Recognition of a Bradyrhizobium DUF5753 protein by an antibody Fv

A tryptophan in a loop just beyond a helix marked the site considered here, on a DUF5753 domain-containing protein from Bradyrhizobium. Variants of an antibody Fv were compared against this target, each with the best design up to that point, called the current lead. All structures and binding outcomes were predicted by computation, and none came from an experiment.

Target sequence: MIIECFGGGIVRLGEPLDFRRFKLVLHADAAPGTEAWPGITLLDDRDALVSIDLVPTLAGRPDDAGWDQRYAEMVDKAREHGWIDAERHAIRAHVERMS

Starting Fv: VH: QVQLQQSGPRLVRPSQTLSLTCAISGDSVSSSNVAWSWIRQSPSRGLEWLGRTILRTKWSNDYAVSVKSRITVNPDTSRNQFTLQLNSVTPEDTALYYCARERYTPNSFPIYVDYWGQGTLVTVSS VL: QSALTQPASVSGSPGQSITISCTGTSSDVGWINYVSWYQQHPDKAPKVLLYEATKRPSGVSSRFSGSKSGNTASLTISGLQAEDQADYHCSSNDDNDLIVFGGGTKLTVL

Co-folded model of the target and the binder:
């Protein structure tokens, strides 16, 4: 699934049924030097932390009771791989920039 | 310069256990972001992934549904190797068996096989 | 889960480009993003050419490229050479991270 950041502090969930990858995309109108997205911390040009509790609240999340369980399973897999920042309760994500 | 060297018997009788060993050089069986798997190939079924062992927070295994009741893949950290055990074999288990290394990409669960052993042709016959 | 379908054979002449398809079912969400491609010469182990549908590992020639559209991933070999004559396999991961292979494609260089 993809955490999509747009200008104006807008965050949306893309590919919400793909539980086999997790990345953040900064769209072309996003200005990370001058704006922020609540629940998202940009660590550097390549990595971000995304709050585990943020993701289920995002626009684009399917209205399906099975989704929450699959998301929890994805978080558990990420924890096993060492991709969870336990102190911040967040998932590490690779940052991809749109043109 | 990772190399995978296979060993084990080439003939196994029906109902017995097929056992193969894969020795690793140029890497550690305990390395992060990799998994160690067995894949077989036959003219009738093509390439068939069987299962893996992987060190996450602890050692864990994933197995193909078709063999899950009969397969075990074990790491051997002291010898830097891993093994296949396939119980209760039949002639349908006759195949060319490969050991392999799987690589994970950052923040993604898709994996690809980047190193293969030389292959061991195992015949299951009376 | 889903069978991956490849053509049984393809052929081309030296210097031409050829494309090999890998088609899954629509029931596997996201599978196309995890397609890998392998080359296998006779009596040799497979060798990875592409992963994540389009990405090429270090040391693999840029003559090998990948694409995806709808429910089909494709491997394209440009500037076809005699050494490209081999079997080609696609693979993907199912929802449980289990690897599934396609049936394989024999490439003949005429």
């Amino acid at each position: 699934m993809i955490i999509e950041c747009f200008g104006g502090g807008i965050v949306r969930l893309g590919e919400p049924l793909d539980f086999r990858r997790f990345k953040l995309v900064l769209h072309a109108d996003a200005a990370p030097g001058t704006e922020a997205w609540p629940g998202i911390t940009l660590l550097d040009d390549r990595d971000a932390l995304v709050s585990i509790d943020l993701v289920p609240t995002l626009a684009g999340r399917p209205d399906d009771a099975g989704w929450d369980q699959r998301y929890a399973e994805m978080v558990d897999k990420a924890r096993e791989h060492g991709w969870i920042d336990a102190e911040r309760h967040a998932i590490r994500a690779h940052v991809e920039r749109m043109s | 310069q990772v190399q995978l060297q296979q060993s084990g018997p080439r003939l196994v009788r029906p109902s017995q256990t097929l056992s193969l060993t894969c020795a690793i050089s140029g890497d550690s069986v305990s390395s992060s972001n990799v998994a160690w798997s067995w894949i077989r190939q036959s003219p009738s079924r093509g390439l068939e992934w069987l299962g893996r062992t992987i060190l996450r927070t602890k050692w864990s295994n994933d197995y193909a549904v078709s063999v899950k009741s009969r397969i075990t893949v074990n790491p051997d950290t002291s010898r830097n190797q891993f093994t296949l055990q396939l119980n209760s074999v039949t002639p349908e288990d006759t195949a060319l068996y490969y050991c392999a290394r799987e690589r994970y990409t950052p923040n993604s669960f898709p994996i690809y096989v980047d190193y293969w052993g030389q292959g061991t042709l195992v015949t299951v016959s009376s | 889960q889903s069978a991956l379908t490849q053509p049984a054979s393809v052929s081309g002449s030296p210097g031409q480009s050829i494309t090999i398809s890998c088609t899954g079912t629509s029931s596997d969400v996201g599978w196309i993003n995890y397609v890998s491609w392998y080359q296998q010469h006779p009596d040799k182990a497979p060798k990875v050419l592409l992963y994540e549908a389009t990405k090429r590992p270090s040391g693999v020639s840029s003559r090998f490229s990948g694409s995806k559209s709808g429910n089909t991933a494709s491997l394209t070999i440009s500037g076809l050479q005699a050494e490209d004559q081999a079997d080609y396999h696609c693979s993907s991961n199912d929802d449980n991270d289990l690897i599934v292979f396609g049936g394989g494609t024999k490439l003949t260089v005429l």

HC and LC mark residues of the antibody's heavy and light chains, and numbering runs sequentially along each chain.

The first step was HC p.Tyr104Asp, in CDR-H3. The starting Fv could not be placed reliably on the target, so the tyrosine had no assignable partners. The calculation was essentially indifferent to the mutation. The placement stayed uncertain, and the starting Fv remained the current lead.

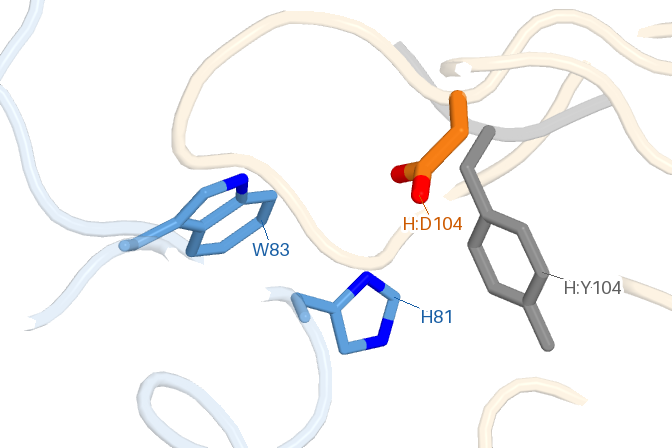
HC p.Tyr104Asp is shown with target His81 and Trp83, with the old side chain gray, the new one orange and target residues blue. These views use one predicted model apiece and draw its polar contacts as dashes; the text follows the consensus of the predictions, so the two can differ.

HC p.Ser108Asp/p.Phe109Leu changed two more CDR-H3 residues whose partners were unknown. The pair was disfavored by the calculation. With no dependable model of either complex, the loss could not be traced to a contact or to one mutation.

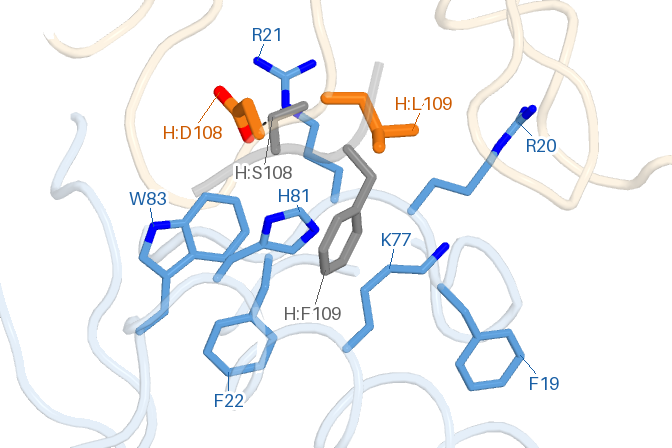
HC p.Ser108Asp/p.Phe109Leu is shown with target residues including Arg20, Arg21, His81 and Trp83.

LC p.Asp97Met removed a charge from CDR-L3, again at a position without defined contacts. Predicted stability hardly moved, no clear binding mode emerged, and the aspartate was kept.

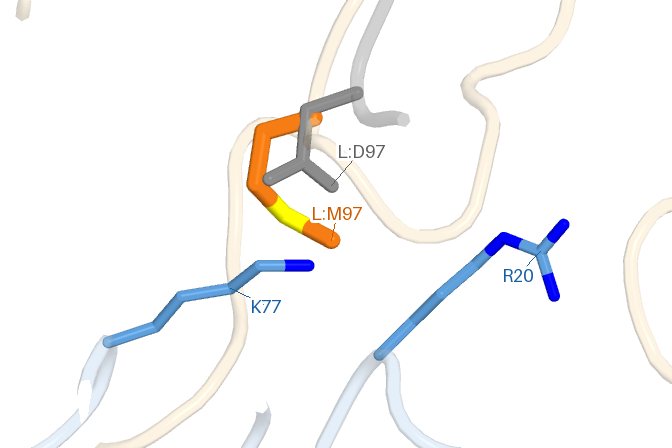
LC p.Asp97Met is shown with target Arg20 and Lys77.

In the fourth step, HC p.Arg56Leu exchanged a long, charged CDR-H2 side chain, also without known partners, for a compact aliphatic one. This was predicted to stabilize the complex greatly, and the variant became the current lead. The Fv now took a defined position, with HC Leu56 against target His81, at the end of the helix, and target Trp83. Leucine probably suited these rings because it could cover them without the cost of burying a charge.

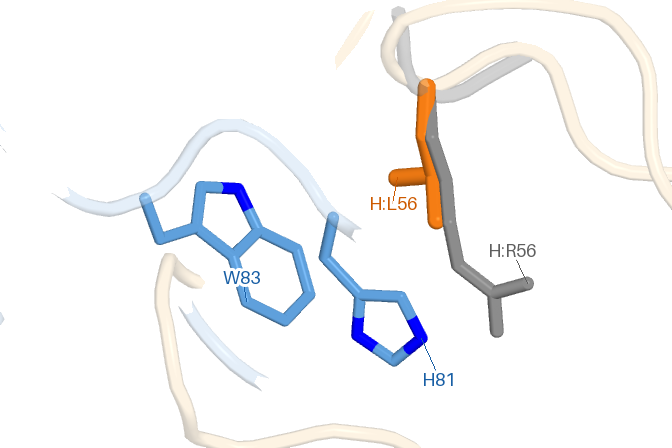
HC p.Arg56Leu is shown with target His81 and Trp83, the earlier Fv superposed on the new pose.

Next came HC p.Ser60Thr/p.Tyr104Phe/p.Ile111Thr. HC Ser60 had made no lasting contact, HC Tyr104 had rested on target Trp83, and HC Ile111 had grazed target Arg21. The calculation favored the combination, and all three mutations were carried forward. The Fv shifted, bringing HC Phe104 against target His81, while HC Phe109 gained packing and a main-chain hydrogen bond with target Arg20. HC Leu56 and Pro106 left target Trp83, and neither new threonine held a contact. Losing the tyrosine hydroxyl may have allowed the new seating, although no mutation was tested alone.

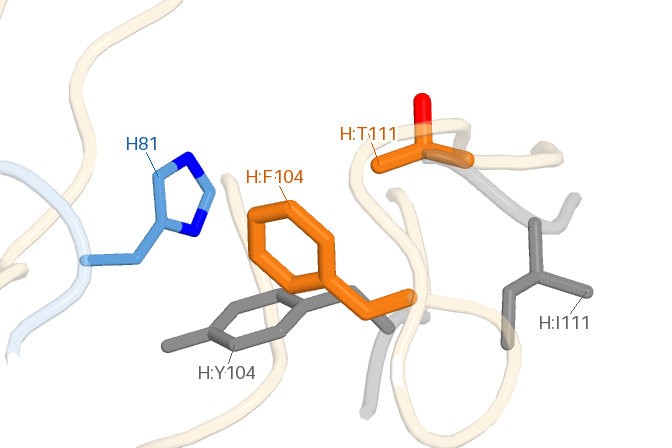
HC p.Tyr104Phe/p.Ile111Thr is shown with target His81, the earlier Fv superposed on the new pose.

The sixth step took HC p.Phe109Leu by itself. The phenylalanine had lain among target Arg20, Met74, Lys77, Ala78, His81 and Trp83. The mutation was predicted to destabilize the complex severely. Leucine kept the main-chain bond to target Arg20 but no longer reached Met74 or Ala78 on the target helix. Hydrophobicity alone seemed insufficient where a larger, flat ring had filled the space.

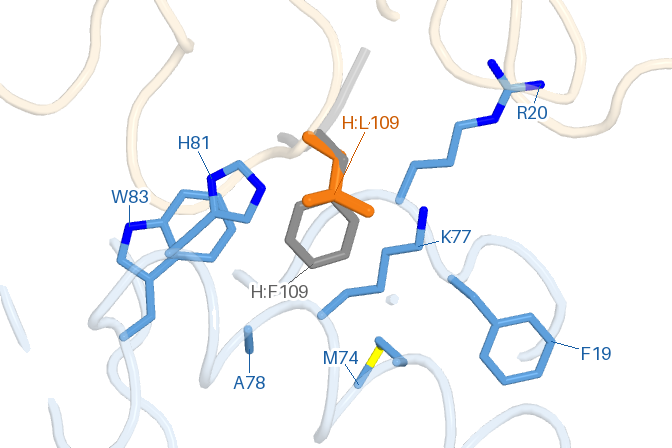
HC p.Phe109Leu is shown with target residues including Arg20, Met74, Ala78 and Trp83.

HC p.Ser108Ile enlarged the neighboring residue, which had only brushed target Arg20, Arg21 and Trp83. The computed result was about even, and the current lead stood. Isoleucine packed against target Arg21, but two LC contacts with target Lys77 disappeared, perhaps offsetting the gain.

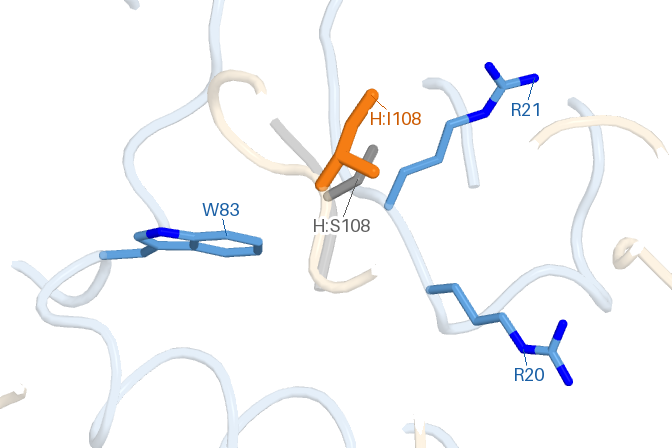
HC p.Ser108Ile is shown with target Arg20, Arg21 and Trp83.

HC p.Leu56Tyr placed an aromatic ring where leucine had been touching target Glu80 and His81. It was strongly disfavored by the calculation. Tyrosine lay against target His81 and Trp83, but the Fv moved, parting HC Phe104 from target His81 and breaking the main-chain bond between HC Phe109 and target Arg20. The extra bulk apparently found room at the expense of CDR-H3.

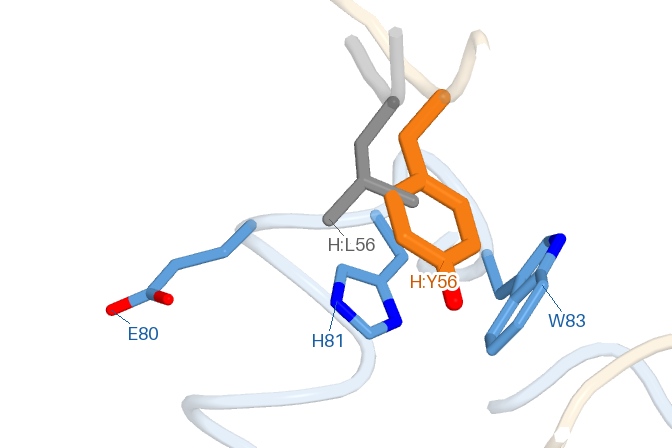
HC p.Leu56Tyr is shown with target Glu80, His81 and Trp83.

The ninth step, LC p.Asp28Trp/p.Asp97Tyr, replaced two carboxylates with aromatic groups. Both had formed salt bridges with target Arg20, and LC Asp97 another with target Lys77. Predicted stability was little changed, and the pair was not retained. The tryptophan scarcely reached target Arg20, whereas the tyrosine packed against target Arg20 and Lys77 and hydrogen-bonded to the backbone of target Phe19. These contacts may have compensated for the lost ion pairs.

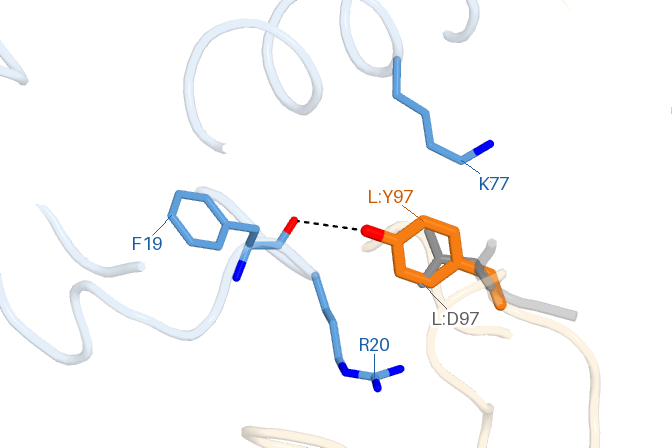
LC p.Asp97Tyr is shown with target Phe19, Arg20 and Lys77.

HC p.Leu56Arg restored the starting residue in place of the leucine that lay against target Glu80 and His81. The reversion was predicted to destabilize the complex. Arginine packed against target His81 and hydrogen-bonded to it, but the adjacent HC Thr57 lost its bond to the backbone of target Glu80. Together with the tyrosine variant, this suggested that the position suited a compact, nonpolar side chain.

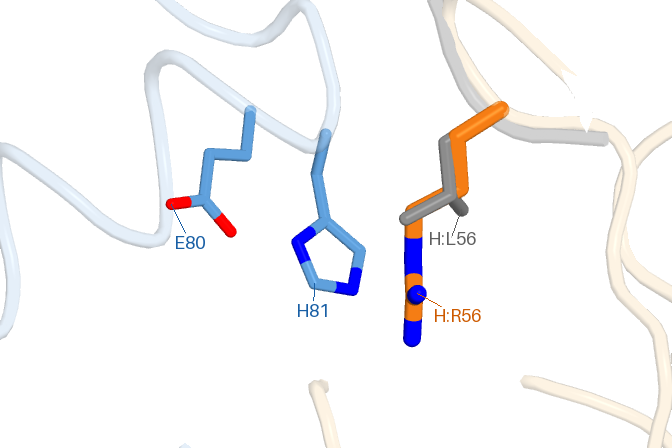
HC p.Leu56Arg is shown with target Glu80 and His81.

HC p.Leu56Arg/p.Phe104Tyr/p.Phe109Pro altered three residues that all touched target His81, one of them also bonded to the backbone of target Arg20. The calculation disfavored this variant heavily, and it could no longer be positioned with confidence. Proline lacks both an aromatic ring and a backbone amide hydrogen, a plausible liability, but its share could not be separated from that of the other mutations.

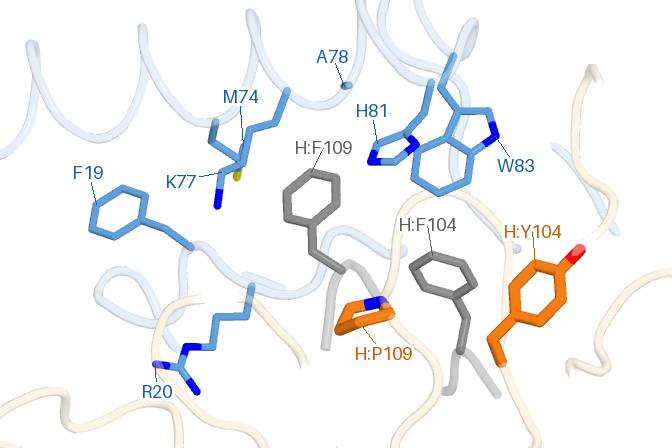
HC p.Phe104Tyr/p.Phe109Pro is shown with target residues including Arg20, Met74, His81 and Trp83.

The twelfth step was HC p.Phe104Tyr/LC p.Tyr34Ser. HC Phe104 had contacted target His81, while LC Tyr34, in CDR-L1, had lain against target Asp18, Arg20 and Arg21, hydrogen-bonding to the first and third. Together the mutations were predicted to destabilize the complex. The serine made no persistent contact, HC Tyr104 turned to target Trp83, and HC Phe109 lost its packing with target Arg20 and Met74. Either the shortened LC side chain or the rearranged CDR-H3 could have contributed.

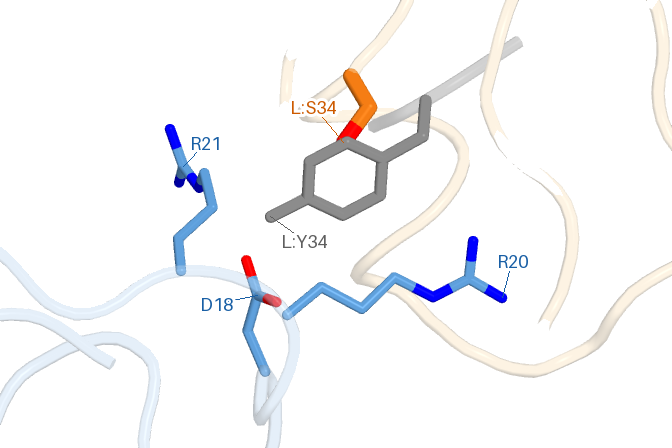
LC p.Tyr34Ser is shown with target Asp18, Arg20 and Arg21.

HC p.Phe104Tyr/LC p.Asp94Gly paired the same change beside target His81 with one at a CDR-L3 residue whose backbone bonded to target Arg20. A large destabilization was predicted. Glycine preserved that bond, but HC Tyr104 again moved to target Trp83 and HC Phe109 lost the same packing. The recurrence hinted that the hydroxyl disturbed CDR-H3. Glycine may also have loosened CDR-L3, though the contacts did not explain the larger penalty.

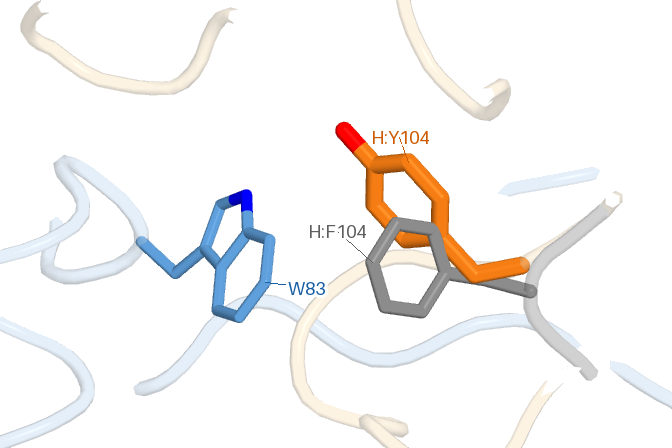
HC p.Phe104Tyr is shown with target Trp83, the earlier Fv superposed on the new pose.

HC p.Ser108Thr/LC p.Tyr34Asp changed the serine that skimmed target Arg20, Arg21 and Trp83, and the tyrosine that spanned target Asp18, Arg20 and Arg21. This variant was favored by the calculation and became the current lead. The threonine packed against target Arg21, and the aspartate formed salt bridges with both arginines, while LC Asp97 gave up its bridge to target Arg20. Charge complementarity was a likely reason, since similar packing by isoleucine at HC 108 had brought no gain, but neither mutation was isolated.

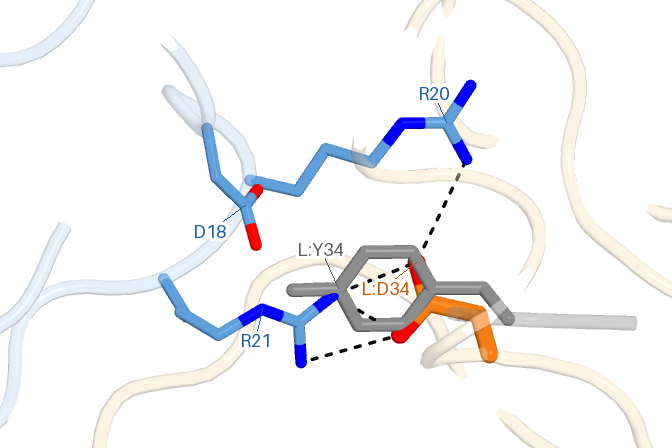
LC p.Tyr34Asp is shown with target Asp18, Arg20 and Arg21.

The fifteenth step was HC p.Thr57Ser/LC p.Asn33Ser/LC p.Asp34Gly. The threonine had held target Glu80 through packing and a main-chain bond, the asparagine had hydrogen-bonded to target Asp18, and the aspartate had bridged target Arg20 and Arg21. The set was predicted to destabilize the complex markedly. HC Ser57 only grazed target Glu80, LC Ser33 only grazed target Arg21, and the glycine had no stable partner. Shortening all three side chains probably removed several supports at once.

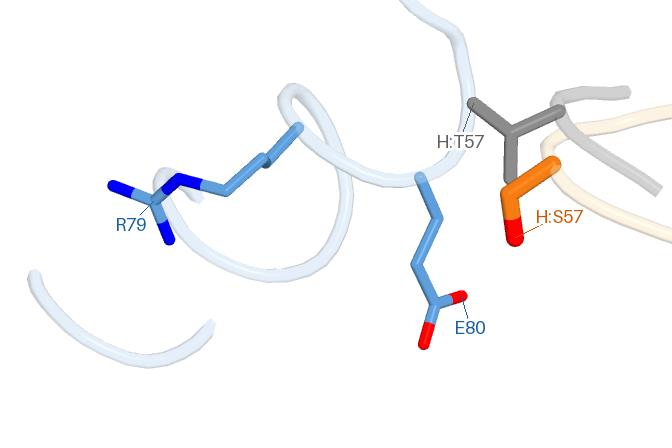
HC p.Thr57Ser is shown with target Arg79 and Glu80.

LC p.Ser92Arg/p.Asn93Tyr enlarged two CDR-L3 residues near target Arg20, which the serine had lightly touched and the asparagine had bound through its backbone. The calculation strongly disfavored the pair. The tyrosine packed against target Arg20 without that hydrogen bond, and the new arginine found no steady partner. LC Asp34 came close to the like-charged target Asp18, HC Thr57 lost its main-chain bond to target Glu80, and HC Phe109 lost target Met74. Added bulk and positive charge beside a basic patch may have unsettled the wider interface.

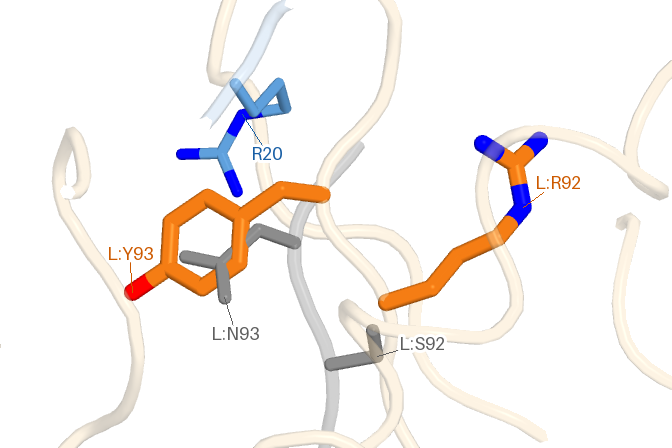
LC p.Ser92Arg/p.Asn93Tyr is shown with target Arg20.

The best design overall was that of the fourteenth step, carrying HC p.Arg56Leu/p.Ser60Thr/p.Tyr104Phe/p.Ser108Thr/p.Ile111Thr and LC p.Tyr34Asp. It was predicted to form a far more stable complex than the starting Fv, and its interface was modelled with confidence.

Its sequence: VH: QVQLQQSGPRLVRPSQTLSLTCAISGDSVSSSNVAWSWIRQSPSRGLEWLGRTILLTKWTNDYAVSVKSRITVNPDTSRNQFTLQLNSVTPEDTALYYCARERFTPNTFPTYVDYWGQGTLVTVSS VL: QSALTQPASVSGSPGQSITISCTGTSSDVGWINDVSWYQQHPDKAPKVLLYEATKRPSGVSSRFSGSKSGNTASLTISGLQAEDQADYHCSSNDDNDLIVFGGGTKLTVL

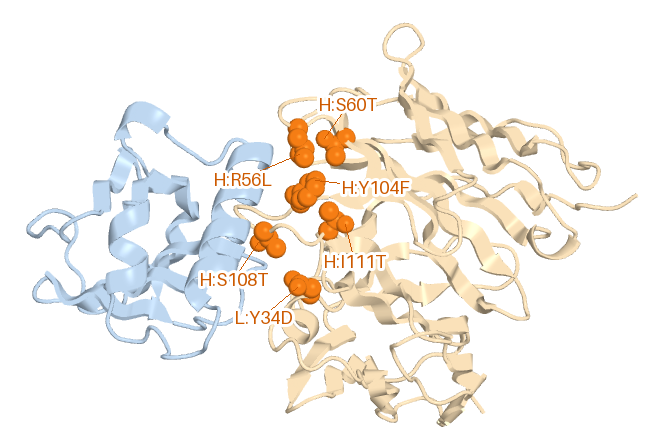
The whole final complex is shown with the target pale blue, the Fv pale orange and the side chains that differ from the start as orange spheres.

The predictions favored a binder that met this target with two kinds of surface. Toward the target's helix and Trp83, they favored nonpolar side chains of the right size: phenylalanine at HC 109, reaching target Met74 and Ala78, with leucine at HC 56 and probably phenylalanine at HC 104 against target His81. Main-chain bonds from HC Thr57, Asn107 and Phe109 to target Glu80, Phe22 and Arg20, respectively, framed that packing. Toward target Arg20 and Arg21, they favored an acidic light chain, with LC Asp34 accompanied by HC Thr108, although aromatic residues together at LC 28 and 97 were tolerated. The changes to avoid were arginine or tyrosine at HC 56 and a smaller, nonaromatic residue at HC 109. On the evidence of combined mutations only, the predictions also weighed against tyrosine at HC 104, cutting contact residues back to serine or glycine, and crowding target Arg20 with bulky or positive side chains at LC 92 and 93.